The target, ATP-dependent Clp protease adapter protein ClpS: MSEDDKSPRRIKPDRDGQTAVLDRPKLKRPPLYKVILLNDDYTTQEFVVLILRKFFQKNMEQSIELMRAVHNTGRGVAGVYPYDIAVTKVKQVENLAQQFEMPLRLTIEAE

The starting binder, a nanobody (VHH): QVQLVESGGGLVQAGGSLRLSCAASGFNLIKYTVWWYRQAPGKEREWVAAIDLILDEIWYADSVKGRFTISRDNAKNTVYLQMNSLKPEDTAVYYCNVEQTTLSGRYYSYWGQGTQVTVSA

Backbone model:
């Protein structure tokens, strides 16, 4: 970010004669949110593989790594999305979890 | 009360067919991998077929491929083993087993009591 030995030097004239070099405004990144799986004693590993494949585009190796993180730390990040997409992902998982009677919990955190 | 009950065994001539059932009560089979094992007299118990009901994946041992078919009926909470082209070497007690590993690493395994299959020459 500090740009700045390559930036044109800014010289402010007395009120009239200096052209200021305007930085281009940076586009704000949209806020991103982590979708987080929480550990529990009842959700099966196969169900976690299913939802990661179906909703988070994870392959088996990625799913095993995430489950290892959940096992070791109590939580794992399934993906990072704009807020409305993160909420949609959680709802899709919750609907499927209800169907399979799995108590899997998910949370959303700002990145 | 959790129960896992096999049925459908019996005496059959070589070349014949039987359909075994594994019915669960007190819990939902869909949460488990369901295995069929068999144990002939004086031999170690060996797996023959499995189905994971969440991932909808099926496996067969080489000795039964093309002859045995595993299937399920979720409404009846039951898994089936269709055994065709039976041979005397298929004679065994057939067991169903359910297993799962949870996200926290807990392992559960439940066995039925078994059903006898006898294939006469």
């Amino acid at each position: 970010m500090s740009e700045d030995d390559k930036s044109p030097r800014r010289i402010k004239p007395d009120r009239d004669g200096q052209t200021a070099v305007l930085d281009r405004p940076k586009l704000k990144r949209p806020p991103l949110y982590k979708v987080i799986l929480l550990n529990d004693d009842y959700t099966t590993q196969e169900f976690v593989v299913l939802i990661l494949r179906k909703f988070f585009q994870k392959n088996m190796e990625q799913s095993i790594e995430l489950m290892r993180a959940v096992h070791n730390t109590g939580r794992g990040v399934a993906g990072v999305y704009p807020y409305d997409i993160a909420v949609t992902k959680v709802k899709q998982v919750e609907n499927l979890a209800q169907q399979f009677e799995m108590p899997l919990r998910l949370t959303i955190e700002a990145e | 009360q959790v129960q896992l009950v096999e049925s459908g065994g019996g005496l059959v001539q070589a070349g014949g067919s039987l359909r075994l059932s594994c019915a669960a009560s007190g819990f939902n089979l869909i949460k488990y991998t369901v295995w069929w094992y068999r144990q002939a007299p004086g031999k170690e118990r060996e797996w023959v077929a499995a189905i994971d009901l969440i991932l909808d994946e099926i496996w067969y041992a080489d000795s039964v491929k093309g002859r045995f078919t595993i299937s399920r009926d979720n409404a009846k909470n039951t898994v089936y083993l269709q055994m065709n082209s039976l041979k005397p070497e298929d004679t065994a007690v057939y067991y169903c087993n359910v297993e799962q590993t949870t996200l926290s690493g807990r392992y559960y395994s439940y066995w039925g009591q078994g059903t006898q299959v006898t294939v006469s020459a």

The site has two adjoining parts. The binder's CDR3 hydrogen-bonds along target residues Asn39 to Gln45 and sets Leu103 against target Val48, Met67 and Val70. CDR1 and CDR2 cover a hydrophobic patch of target Phe47, Leu50 and Phe100, bordered by the acidic target Glu46. Numbering is sequential along each chain and follows no antibody scheme. All structures and binding outcomes are predictions from a modeled interface, and none is measured.

The first mutant changes binder isoleucine 54 to valine and arginine 106 to lysine. Ile54 rests on the hydrophobic patch, and Arg106 forms a salt bridge with target Asp41. Adding both substitutions should make predicted binding weaker. The new residues keep the same partners, so the contacts do not explain the loss, though valine may cover the patch less fully.

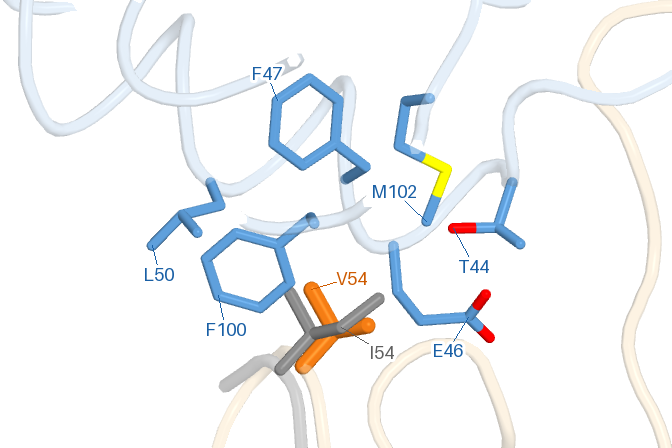
Isoleucine 54 to valine beside target Phe47, Leu50 and Phe100, with the old side chain gray, the new one orange and target residues blue. Only one of the repeated predictions is pictured each time, with dashes for its possible hydrogen bonds; some don't hold up in repeat predictions, and the text doesn't count them.

Leucine 103 to methionine is paired with tyrosine 107 to serine. Leu103 touches target Asn39, Val48, Met67 and Val70, while Tyr107 has no lasting partner. As modeled, this mutant may well bind as tightly as the running best, which remains the starting design. Met103 exchanges target Met67 for Asp40 and Leu104, apparently an even trade between similar hydrophobic side chains.

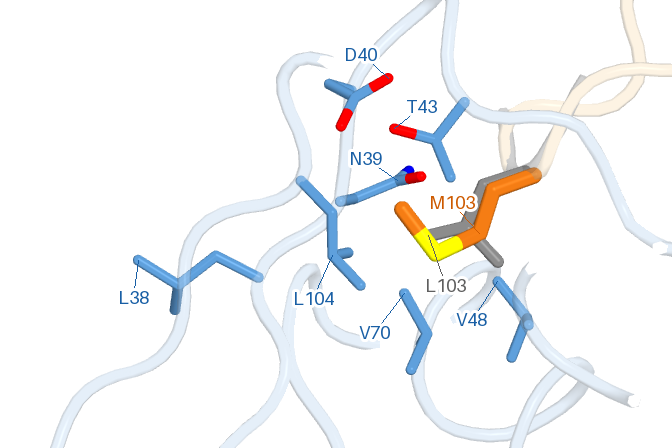
Leucine 103 to methionine among target Val48, Val70 and Leu104.

Aspartate 52 to arginine comes with arginine 106 to lysine. Asp52 lies against the like-charged target Glu46, and Arg106 pairs with target Asp41. It would seem that these substitutions leave predicted affinity higher, and both enter the running best. Arg52 forms a salt bridge with target Glu46, which also gains a hydrogen bond from binder Thr33. Lys106 touches target Asp41 without a bridge here, so turning repulsion into attraction at 52 is the likelier, though unisolated, cause.

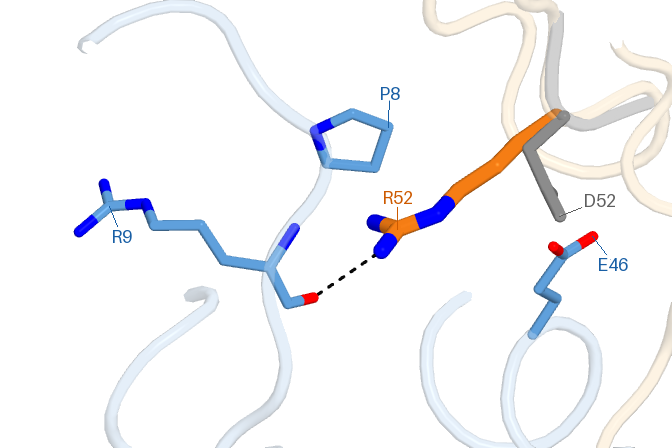
Aspartate 52 to arginine near target Glu46, with the old binder laid onto the new pose.

Threonine 33 to methionine and threonine 102 to alanine remove hydroxyls that bond to target Glu46 and the target Asp41 backbone, respectively. The prediction is a probable impairment. Met33 only grazes its partner, and Ala102 keeps its packing but loses the side-chain bond. Either lost bond could be responsible.

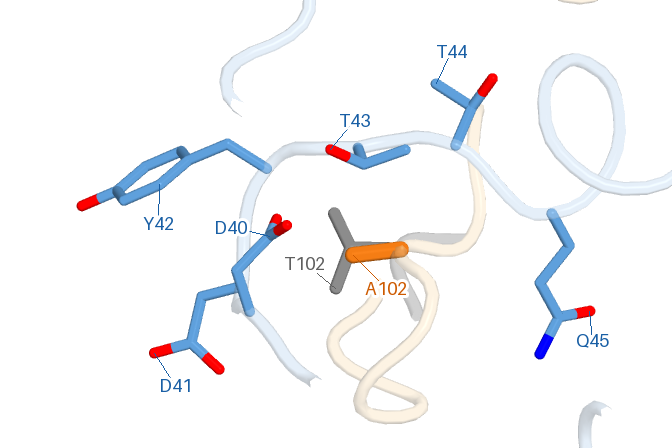
Threonine 102 to alanine beside target Asp41, Tyr42 and Gln45.

Isoleucine 54 to serine replaces a side chain that touches target Glu46, Phe47, Leu50 and Phe100. This substitution should make predicted binding much weaker. Ser54 reaches only target Phe100, and neighboring binder Leu55 loses target Glu46 and Val49. A small polar residue probably leaves the hydrophobic patch uncovered.

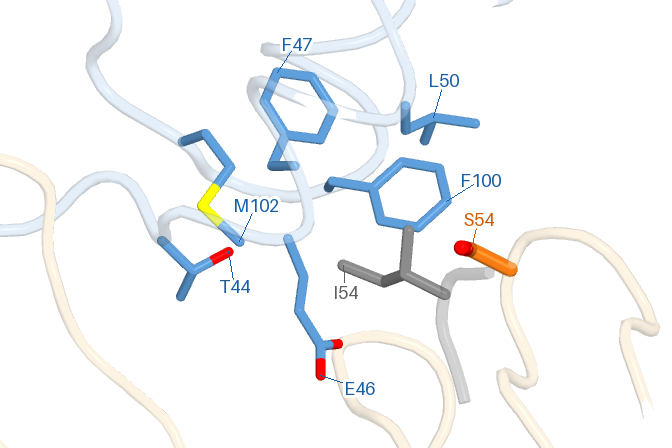
Isoleucine 54 to serine facing target Phe47, Leu50 and Phe100.

Tryptophan 59 to isoleucine accompanies threonine 101 to tyrosine. Trp59 makes no consistent contact, while Thr101 lies against target Gln45, bonded backbone to backbone. In the model, the mutant may well bind as tightly as the running best, and it is not kept. Tyr101 preserves both interactions, plausibly because a backbone bond can accommodate different side chains.

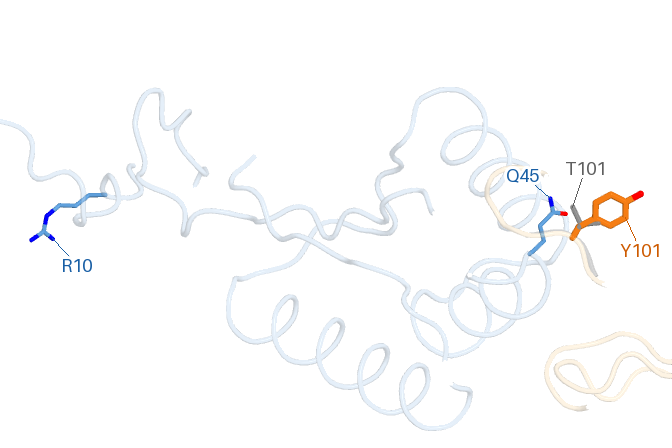
Threonine 101 to tyrosine near target Arg10 and Gln45.

Isoleucine 30 to asparagine joins isoleucine 54 to valine. Both isoleucines touch target Phe100, and Ile54 spans the rest of the patch. The pair would seem to leave computed affinity lower. Asn30 scarcely reaches target Phe100, and Val54 loses target Phe47. Reduced hydrophobic coverage is a likely reason, although valine is not tested alone.

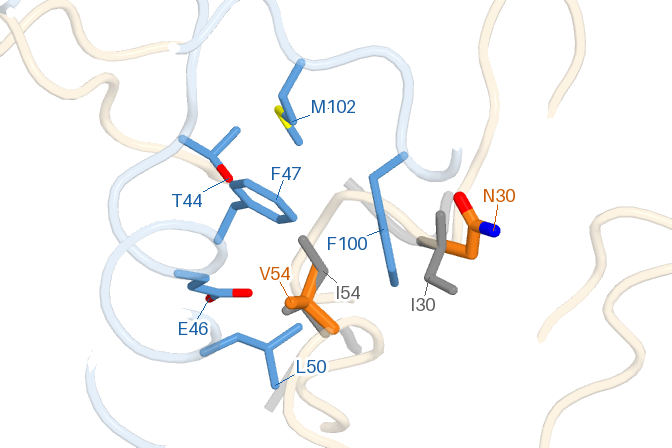
Isoleucine 54 to valine and isoleucine 30 to asparagine around target Phe47 and Phe100.

Glutamine 100 to leucine alters the CDR3 residue resting on target Thr44. The modeled effect is a probable improvement, and Leu100 is carried forward. It keeps that contact, while binder Lys31 loses its salt bridge to target Glu101 and binder Thr102 its bond to the target Asp41 backbone. The contacts show no clear gain, but leucine may suit the threonine methyl group better than an amide does.

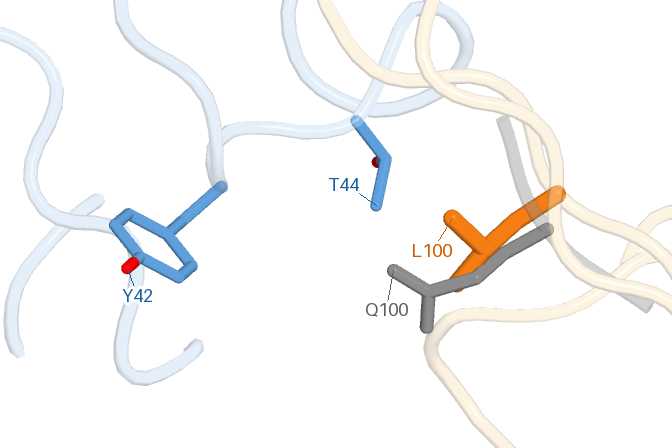
Glutamine 100 to leucine beside target Tyr42 and Thr44.

Leucine 55 to tyrosine enlarges a residue lying across target Glu46, Val49 and Leu50. Adding it is expected to make binding much weaker. Tyr55 hydrogen-bonds to the target helix backbone but loses target Val49, and the salt bridge from binder Glu57 to target Arg53 disappears. The ring probably displaces CDR2 at a cost the new bonds cannot repay.

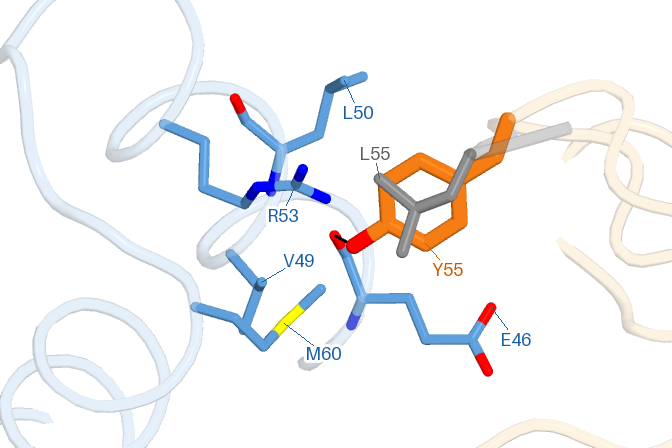
Leucine 55 to tyrosine against target Glu46, Val49, Leu50 and Arg53.

Leucine 100 to aspartate and threonine 101 to serine change the residues on target Thr44 and Gln45. As modeled, this mutant may well bind far less tightly than the running best. Ser101 keeps its contacts, but Asp100 leaves target Thr44 and sits near target Glu46, while CDR2 loses packing. Repulsion between the two carboxylates is a plausible cause.

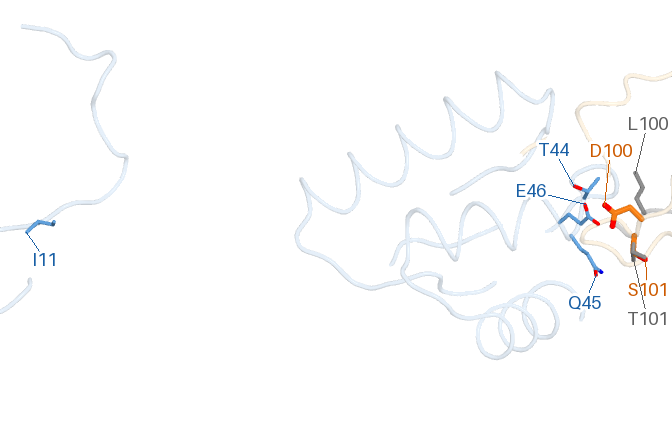
Leucine 100 to aspartate and threonine 101 to serine by target Thr44, Gln45 and Glu46.

Isoleucine 54 to asparagine, on the hydrophobic patch, is combined with tyrosine 107 to glutamine, at a position without a stable contact. It would seem that they leave predicted affinity far lower. Asn54 retains only target Phe100, and binder Leu55 again loses target Glu46 and Val49. The resemblance to Ser54 suggests that polar side chains fit this patch poorly.

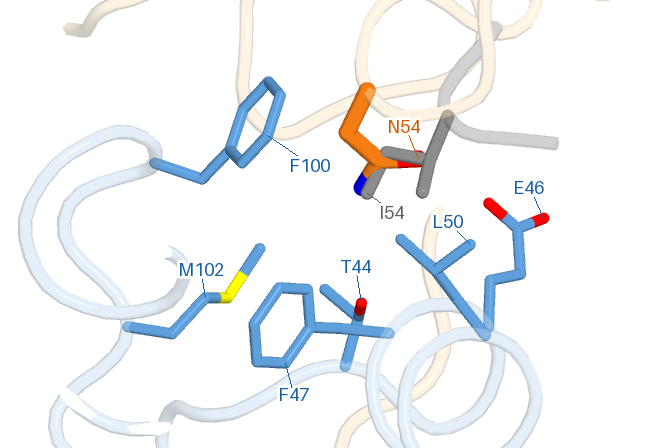
Isoleucine 54 to asparagine facing target Phe47, Leu50 and Phe100.

Threonine 33 to valine is paired with isoleucine 54 to methionine. Thr33 hydrogen-bonds to target Glu46, and Ile54 covers the adjacent patch. The computed result is a probable improvement, and both join the running best. Val33 now packs against target Glu46, while Met54 keeps all of isoleucine's partners. The longer, flexible methionine may fit more closely, but the two contributions cannot be separated.

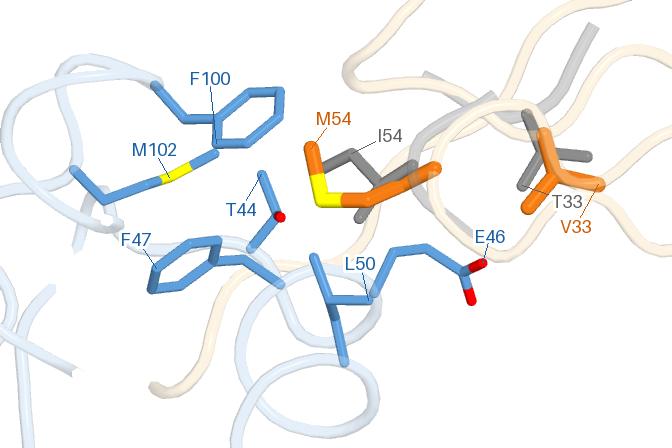
Isoleucine 54 to methionine and threonine 33 to valine near target Glu46, Phe47 and Leu50.

Methionine 54 to arginine comes with glycine 105 to serine. Met54 occupies the patch, and Gly105 just brushes target His71. Together they should make predicted binding much weaker. The mutant cannot be placed reliably on the target, so its contacts are unknown. Burying a charge on the hydrophobic patch is one plausible cause.

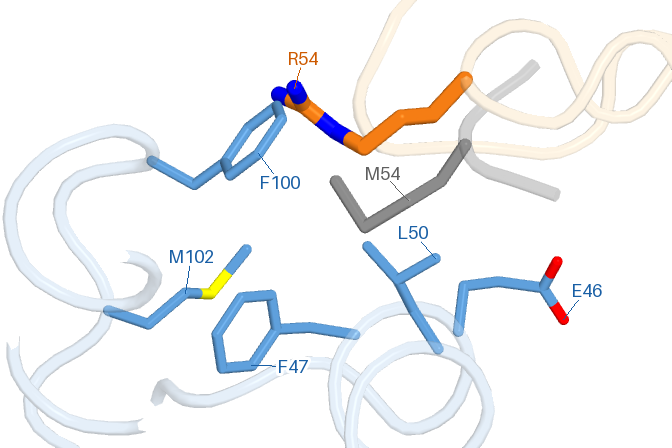
Methionine 54 to arginine, laid onto the earlier design's pose, near target Phe47, Leu50 and Phe100.

Serine 104 to glycine trims a residue that hydrogen-bonds with target Asn39, Asp40, Asp41 and His71. Taken alone, this mutant is predicted to bind about as tightly as the running best, which keeps serine. Gly104 retains only the backbone bonds to target Asn39 and Asp40, suggesting that these matter more than the hydroxyl.

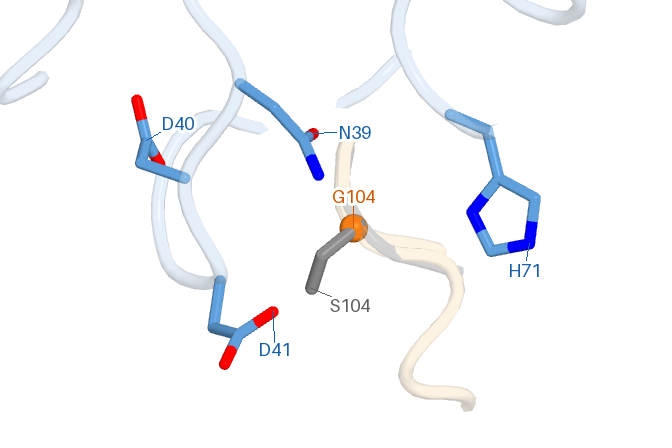
Serine 104 to glycine among target Asn39, Asp40, Asp41 and His71.

Leucine 103 to tyrosine joins lysine 106 to tyrosine. Leu103 sits in the pocket formed by target Val48, Met67 and Val70, and Lys106 now has a salt bridge to target Asp41. The two would seem to leave modeled affinity lower. Tyr103 touches more of the target, but the flanking binder residues lose backbone bonds to target Gln45 and His71, and Tyr106 cannot form the bridge. Crowding, lost charge pairing or both may be responsible.

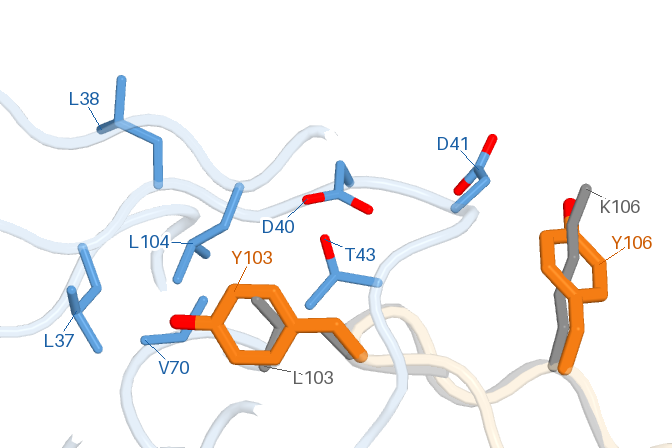
Leucine 103 to tyrosine and lysine 106 to tyrosine near target Asp41, Val70 and Leu104.

Leucine 100 to phenylalanine and serine 104 to glutamine enlarge the residues on target Thr44 and the target loop around Asp40. The prediction is a probable impairment, and a large one. Binder Phe100 still touches target Thr44, but Gln104 loses the backbone bonds that glycine preserves, and CDR2 packing thins. Either bulkier side chain may push the binder out of position.

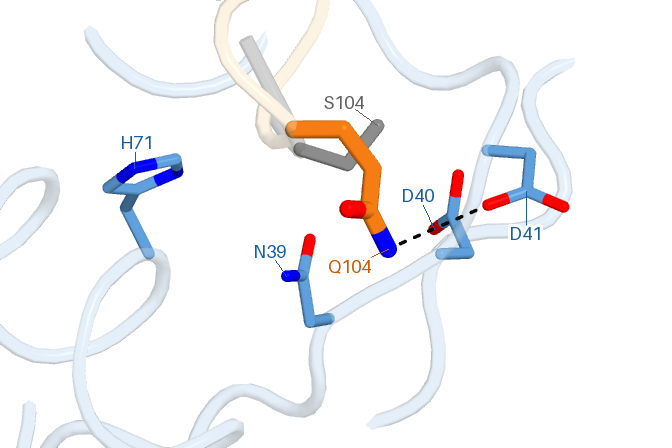
Serine 104 to glutamine among target Asn39, Asp40, Asp41 and His71.

Threonine 101 to proline, on target Gln45, accompanies leucine 103 to isoleucine, in the hydrophobic pocket. Adding them should make computed binding much weaker. Pro101 keeps its contacts, while Ile103 loses target Met67 and Val70 and lies against the target loop instead. Branching near the backbone may shorten its reach, and proline may also strain CDR3.

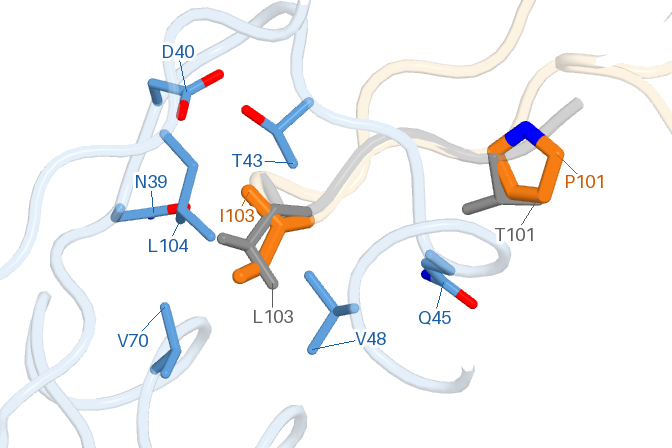
Leucine 103 to isoleucine and threonine 101 to proline near target Gln45, Val48 and Val70.

Lysine 31 to arginine changes a CDR1 residue that touches target Met102. In the model, this mutant may well bind as tightly as the running best, and it is not adopted. Arg31 moves to target Tyr42 and Thr44 and bonds to the former's backbone, apparently replacing its old contact with others of similar worth.

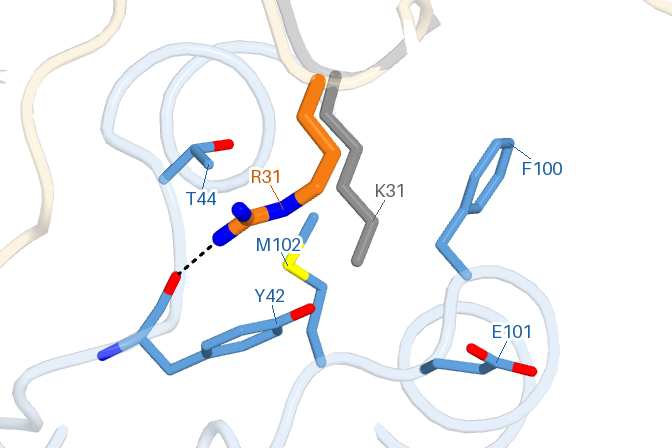
Lysine 31 to arginine near target Tyr42, Thr44 and Met102.

Lysine 31 to glycine is combined with glycine 105 to aspartate. Lys31 rests on target Met102, and Gly105 grazes target His71. It would seem that the pair leaves predicted affinity far lower. Gly31 makes only faint contacts, Asp105 presses on target His71, and binder Leu55 loses target Val49 and Leu50. Lost packing and an added negative charge near the acidic target loop may both contribute.

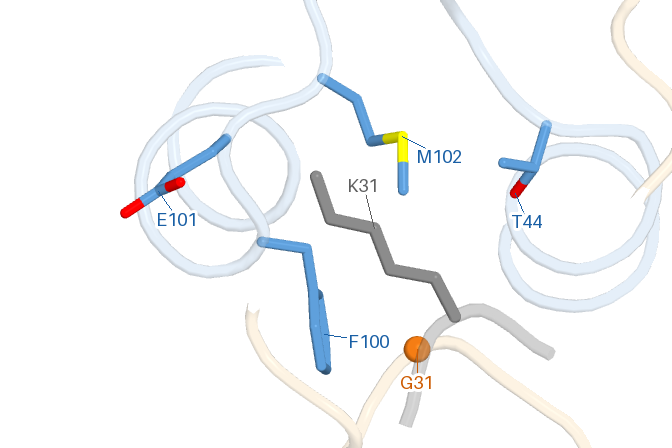
Lysine 31 to glycine near target Thr44, Phe100 and Met102.

The best design overall carries threonine 33 to valine, aspartate 52 to arginine, isoleucine 54 to methionine, glutamine 100 to leucine and arginine 106 to lysine. It is predicted to bind far better than the starting design, and its interface is modeled with confidence.

Its sequence: QVQLVESGGGLVQAGGSLRLSCAASGFNLIKYVVWWYRQAPGKEREWVAAIRLMLDEIWYADSVKGRFTISRDNAKNTVYLQMNSLKPEDTAVYYCNVELTTLSGKYYSYWGQGTQVTVSA

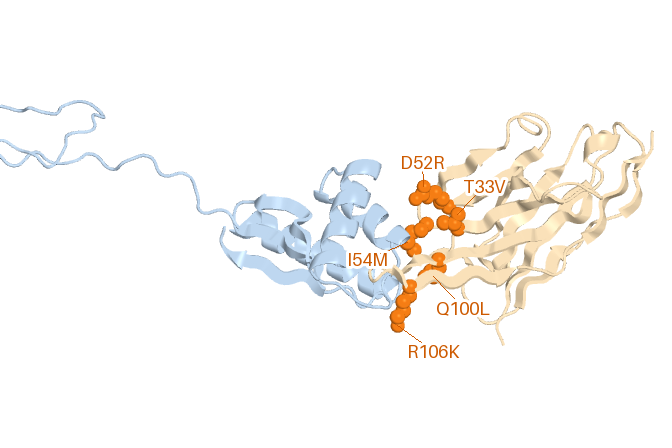
The whole final complex, with the target pale blue, the binder pale orange and side chains that differ from the start as orange spheres.

Against ClpS, the predictions favor two hydrophobic anchors. In CDR2, binder position 54 covers target Phe47, Leu50 and Phe100 with methionine or isoleucine, supported by binder Leu55 and Ile30. In CDR3, leucine or methionine at 103 reaches target Val48 and Val70, while the backbone from 101 to 104 hydrogen-bonds along the target, with serine or glycine at 104. Around these anchors, the models prefer leucine at 100 on target Thr44, arginine at 52 and valine at 33 beside target Glu46, and probably a positive residue at 106 by target Asp41.

The predictions disfavor small or polar residues at binder position 54 and tyrosine at 55. Paired substitutions also argue, less directly, against acidic residues near target Glu46, isoleucine or tyrosine at 103, and added bulk at 100 or 104. New contacts appear to be of little value when they disturb the anchors or the CDR3 backbone bonds.